# A helical minibinder against a GlnB-like protein

The target is nitrogen fixation nifHD2 region GlnB-like protein 1 from Methanosarcina barkeri. Its site consists of an acidic helix bearing a tryptophan, with neighbouring loops and strands.

Target sequence: MKMVRAILRPEWTEEVTDGLAEAGYYSLTKINVFGRGKQKGITVGDVHYDELAKTMIMMAVEDEAVDKVIKIISGKAYTGNMGDGKIFVNTIEAAYTISSGEKGL

Starting binder, 89 residues: NEEEENKILTPGEIEEVKARKAELKAEFPRYKAVYIERERRIYELAEASSSPAAAAEIRRLKVAKAETLAVAKALRAQSRHAFRMLRNQ

All structures here are predicted, and every verdict on binding is computed from them rather than measured.

Initially, binder Phe28, Lys32, Tyr35 and Leu69 surround target Trp12, while binder Arg76 and Arg80 face the target's Glu14, Glu15 and Asp18. Each mutant carries swaps in the binder and is compared with the incumbent, the best design so far.

## The second helix of the binder

Tyr43Ser with Lys62Asn leaves the ranking about level, so the starting design stays. Serine gives up tyrosine's hydrogen bond to target Gln39 and its contact with Asn81, while position 62 has no steady partner either way. A new salt bridge from binder Lys21 to target Glu22 may compensate.

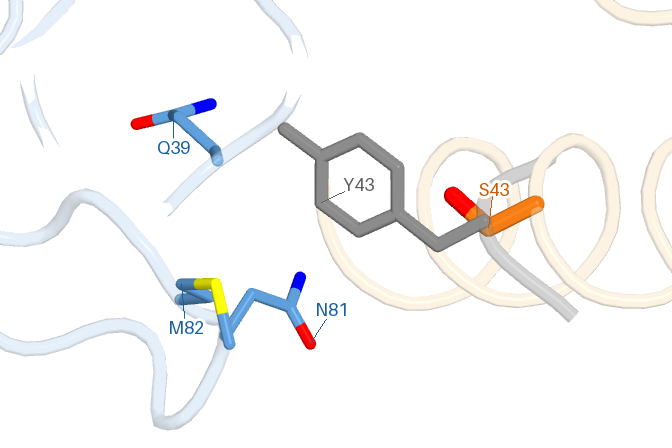
Tyr43Ser, with the old side chain gray, the new one orange, and target Gln39, Asn81 and Met82 blue. Here and below, any dashes link polar atoms that lie close in one sampled model; the text follows the consensus of the predictions, so the two can differ.

Lys32Phe brings a large predicted loss and is dropped. The lysine lies against target Trp12 and Glu15, forms a salt bridge with Glu15 and hydrogen-bonds to the backbone of target Lys76. Phenylalanine can make neither polar interaction, which probably explains why the mutant cannot be placed reliably on the target.

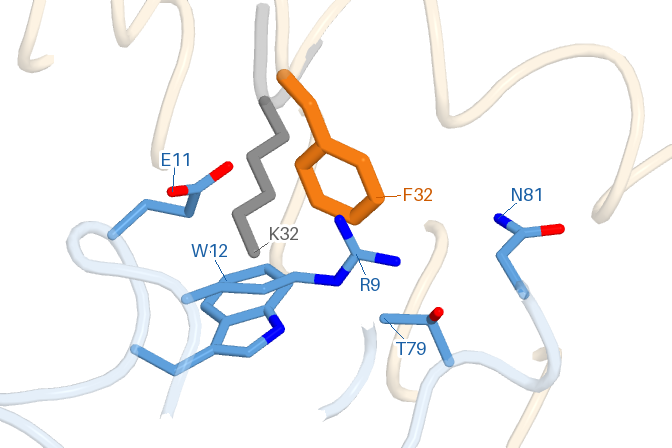
Lys32Phe, with the old binder laid onto the new pose, near target Arg9, Glu11, Trp12, Thr79 and Asn81.

Arg40Ser ranks about the same and is not kept. Serine hydrogen-bonds to target Asn81, which arginine only grazes, but the backbone hydrogen bond between binder Ile36 and that asparagine disappears, suggesting an even exchange.

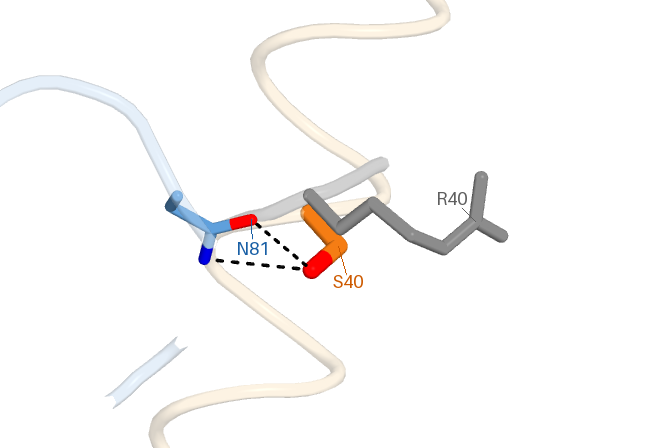
Arg40Ser beside target Asn81.

## Opposite the acidic helix

Tyr43Leu with Arg76Tyr gives a predicted gain and becomes the incumbent. Leucine still touches target Asn81 but cannot bond to Gln39. On the binder's third helix, Tyr76 keeps arginine's contacts with target Glu14 and Glu15 and adds a hydrogen bond to Asp18. Either swap could be responsible.

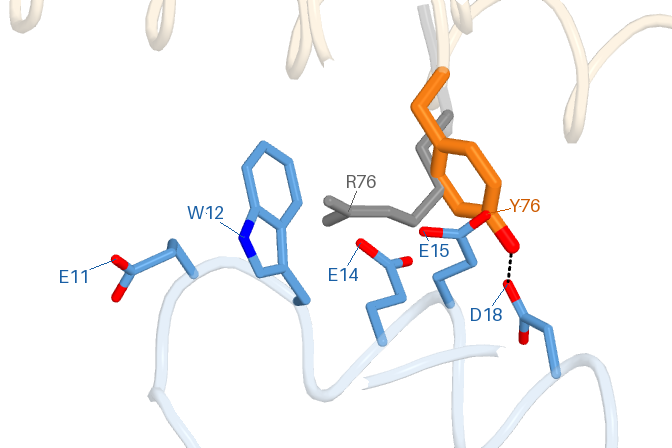
Arg76Tyr among target Glu11, Trp12, Glu14, Glu15 and Asp18.

The mutant carrying Tyr76Arg and Ala77Gln ranks lower and is set aside. Arginine forms a salt bridge with target Asp18 but also approaches the target's own Lys76, where repulsion may offset the attraction. Position 77 makes no lasting contact before or after, and binder Phe28 loses touch with target Trp12.

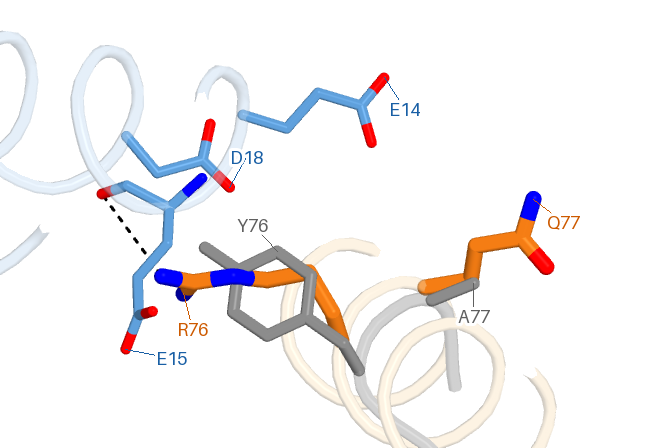
Tyr76Arg and Ala77Gln with target Glu14, Glu15 and Asp18.

Combining Tyr35Trp and Tyr76Asn makes no appreciable predicted difference, and the incumbent stands. Tryptophan loses the hydrogen bond to target Glu11 but extends its contacts to Arg9. Asparagine retains the bond to target Asp18 while no longer covering Glu14 and Glu15. These changes may cancel.

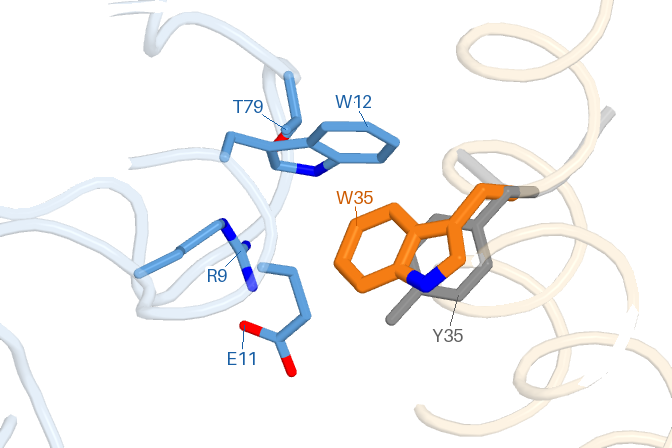
Tyr35Trp with target Arg9, Glu11, Trp12 and Thr79.

With Ala55Val and Tyr76Leu, the design is expected to be a stronger binder, and both swaps carry forward. Leucine rests against target Glu14 and Glu15 without bonding to Asp18, and binder Lys73 and Arg80 gain salt bridges to target Glu14. Neither residue at 55 steadily touches the target. Plausibly, leucine covers the glutamates' methylene groups while its neighbours pair with the charge, though its effect is not isolated.

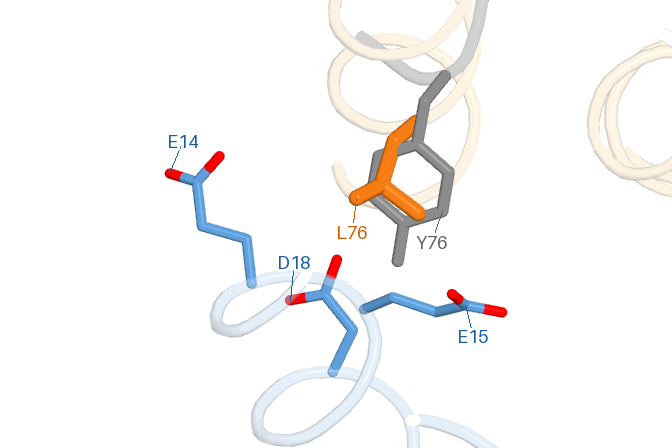
Tyr76Leu facing target Glu14, Glu15 and Asp18.

Ser79Ile with Ala82Leu ranks level with the incumbent and is left behind. Neither position engages the target before or after, so the added hydrophobic bulk apparently has nothing to cover.

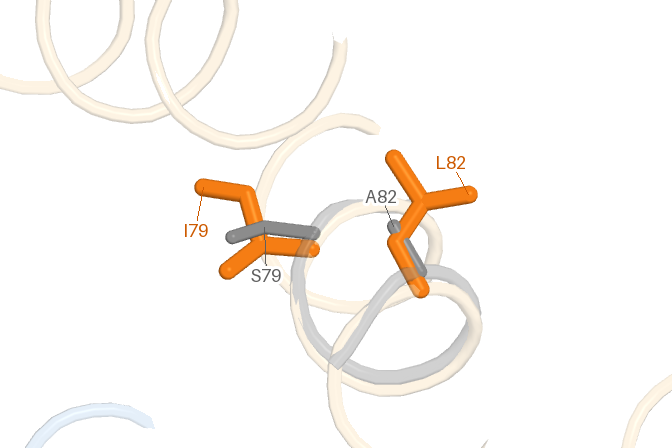
Ser79Ile and Ala82Leu, with no target residue close enough to be drawn.

## The target's loops, strands and adjoining helix

Ile36Asn with Leu43Tyr is predicted to be neutral and is not adopted. Asparagine preserves isoleucine's contacts with target Thr79 and Asn81 and adds a hydrogen bond to Trp12. Tyrosine settles against target Gln39, which leucine only brushes. Extra hydrogen bonds may yield little because polar groups must shed water to form them.

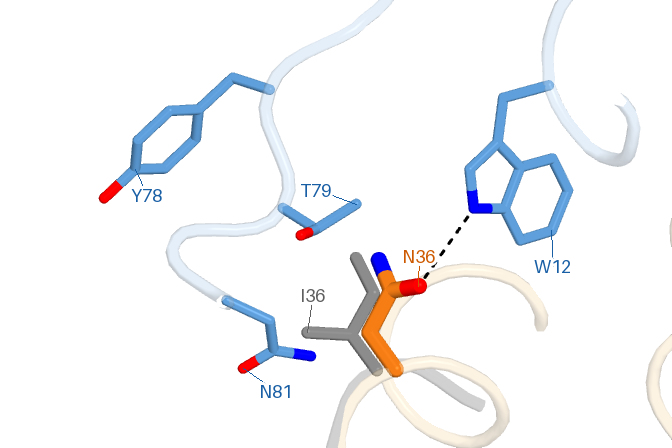
Ile36Asn among target Trp12, Tyr78, Thr79 and Asn81.

Lys65Met ranks higher and takes over as incumbent. Neither side chain holds a steady target contact, yet binder Val55 and Ile58 now meet target Val44, and binder Leu43 regains target Asn81. The effect seems indirect: replacing a charge with a nonpolar chain may let this part of the helix settle against the target's strand.

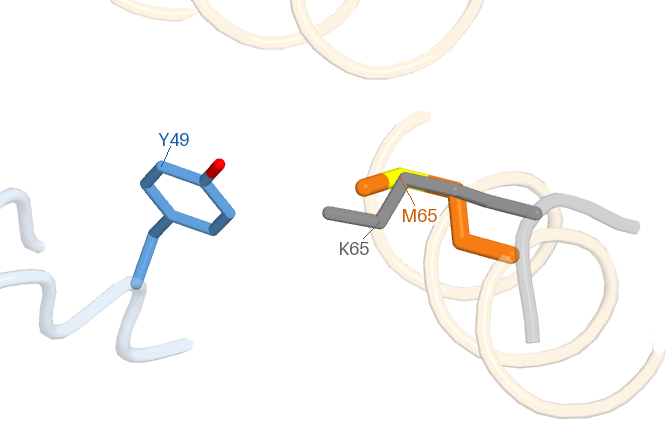
Lys65Met near target Tyr49.

Leu43Tyr alone leaves the rank essentially unchanged, so leucine stays. The ring keeps the contacts with target Asn81 and Met82 and also reaches Ile42 and Tyr49. This tolerance suggests that position 76 drove the earlier predicted gain from Tyr43Leu with Arg76Tyr, although the background differs.

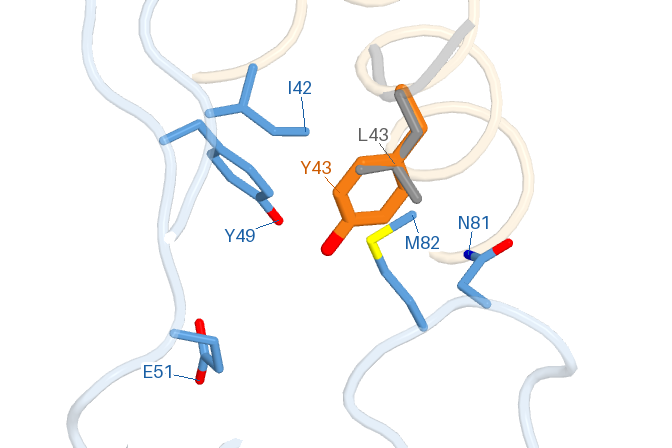
Leu43Tyr with target Ile42, Tyr49, Glu51, Asn81 and Met82.

Met65Lys with Leu76Arg is expected to make a much weaker binder and is rejected. Arginine leaves target Glu14 and forms salt bridges with Glu15 and Asp18, but again lies near target Lys76. Position 65 still has no stable partner. The binder shifts, and its Ile36 and Leu43 lose interactions with target Asn81. Both reversions may contribute, and the new salt bridges do not rescue the ranking.

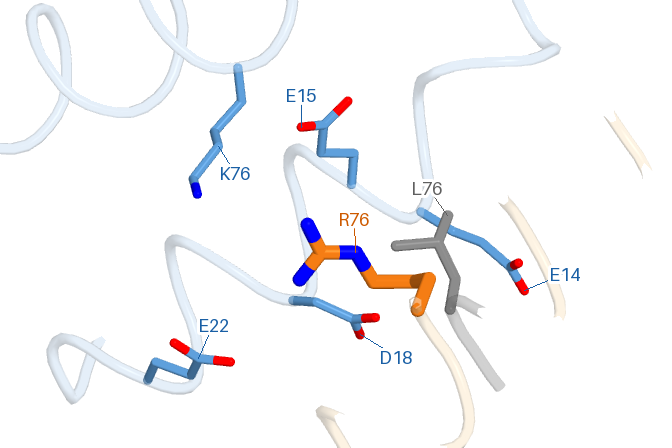
Leu76Arg with target Glu14, Glu15, Asp18, Glu22 and Lys76.

Val55His produces a slight predicted loss, and valine is retained. Histidine gives up the contact with target Val44, as does binder Ile58. A compact nonpolar side chain probably suits this hydrophobic spot better than a polar ring.

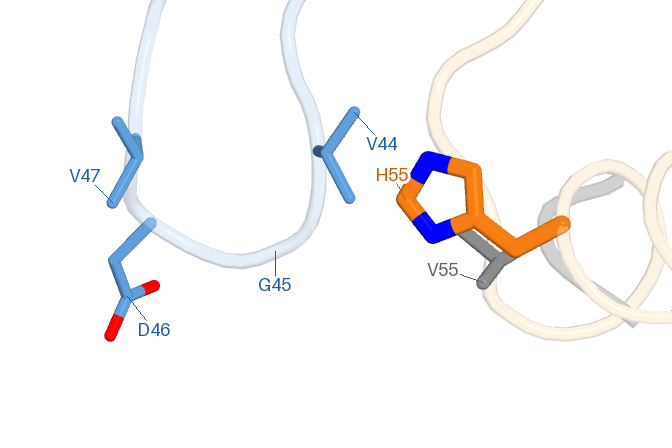
Val55His near target Val44, Gly45, Asp46 and Val47.

## The rim and the tryptophan patch

Arg87Gly ranks about equal and is not carried forward. Glycine loses arginine's hydrogen bond and packing with target Tyr26, so this peripheral contact appears dispensable.

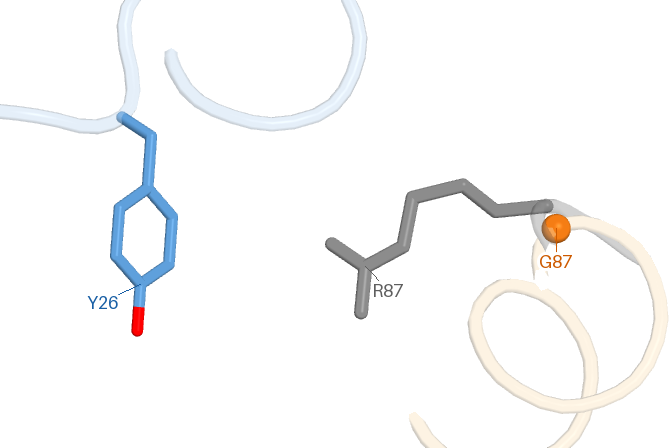
Arg87Gly beside target Tyr26.

Pro29Gln yields a predicted gain and becomes the incumbent. Proline has no regular target partner, whereas glutamine hydrogen-bonds to target Glu15. Removing proline also restores a backbone amide hydrogen, which may steady the helix carrying binder Phe28 and Lys32.

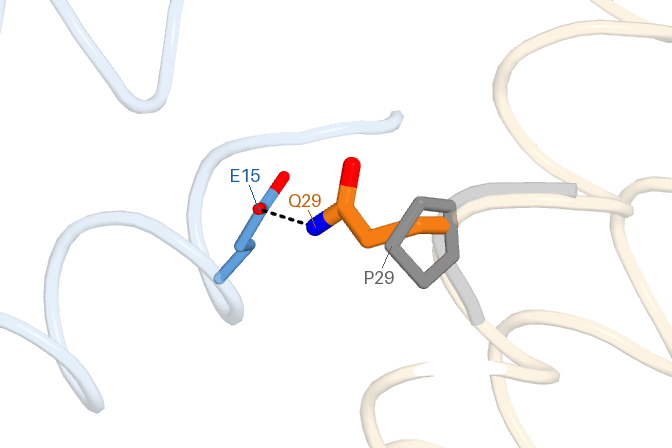
Pro29Gln beside target Glu15.

Phe28Asp with Lys62Gln ranks far lower and is discarded. No dependable binding arrangement emerges. In the incumbent, Phe28 lies against target Trp12 and Glu15, while binder Lys62 merely skims target Tyr49. Aspartate is therefore the likelier cause, since it removes aromatic packing and brings negative charge to an acidic surface.

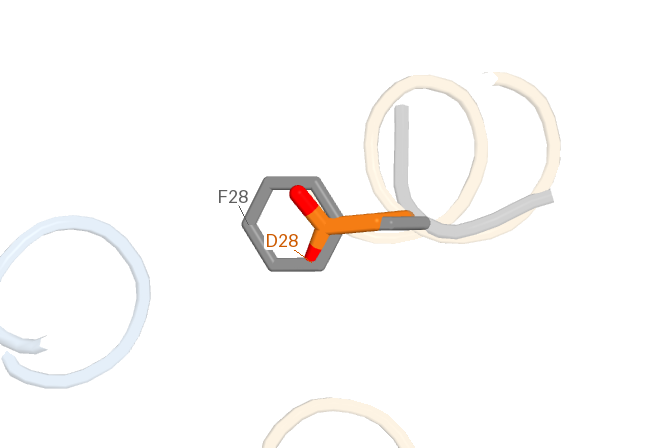
Phe28Asp, with the old binder laid onto the new pose and no target residue close enough to be drawn.

Phe28Tyr with Leu76Arg gives a large predicted loss, leaving the incumbent in place. Tyrosine hydrogen-bonds to target Glu15 but loses Trp12, and binder Gln29 loses its own bond. Arginine keeps leucine's contacts and adds a salt bridge to target Asp18, while binder Lys21 and Lys25 lose theirs to target Glu22. The hydroxyl may draw the ring away from the tryptophan, but the two swaps cannot be separated.

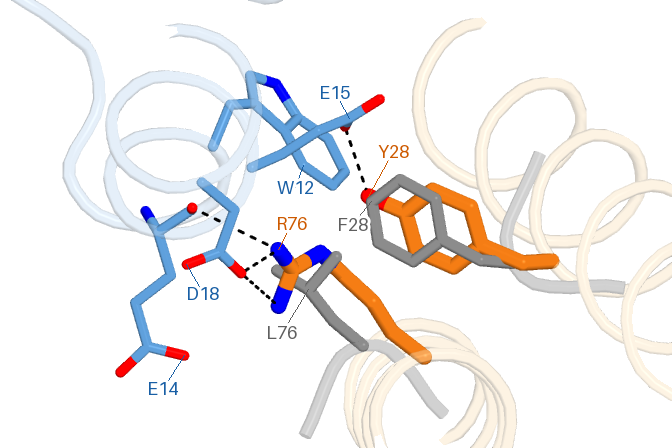
Leu76Arg and Phe28Tyr with target Trp12, Glu14, Glu15 and Asp18.

## The interface as a whole

The best design carries Pro29Gln, Tyr43Leu, Ala55Val, Lys65Met and Arg76Leu. It ranks far higher than the start, and its interface is predicted with confidence.

Final sequence: NEEEENKILTPGEIEEVKARKAELKAEFQRYKAVYIERERRILELAEASSSPAAVAEIRRLKVAMAETLAVAKALLAQSRHAFRMLRNQ

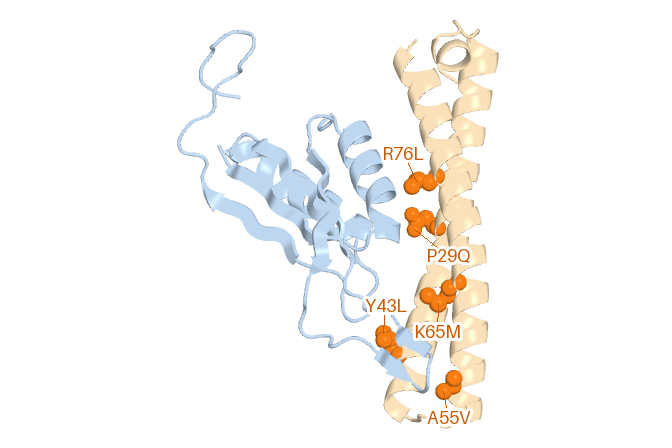
The final complex, with the target pale blue, the binder pale orange and side chains that differ from the start as orange spheres.

The predictions favor a binder that encloses target Trp12 with Phe28, Lys32, Tyr35 and Leu69. Position 28 appears to need a nonpolar ring, and position 32 a lysine's combination of hydrocarbon stem and charged tip. Glutamine at 29 adds a hydrogen bond to target Glu15.

Along the acidic helix, they favor leucine at binder position 76, with charge pairing left to binder Lys21 and Lys25 at target Glu22, and binder Arg80 at target Asp18. Near the strand bearing target Val44, they favor nonpolar binder residues: Ile58 in direct contact, supported by Val55 and Met65. Binder Ile36, Glu39 and Leu43 meet the loop around target Asn81, with position 43 tolerating varied side chains.

The swaps to avoid are phenylalanine at 32 and, more mildly, histidine at 55. Aspartate or tyrosine at 28 and arginine at 76 also look unfavorable, though each is tested only alongside another swap. Even on this acidic surface, more salt bridges do not by themselves mean stronger predicted binding.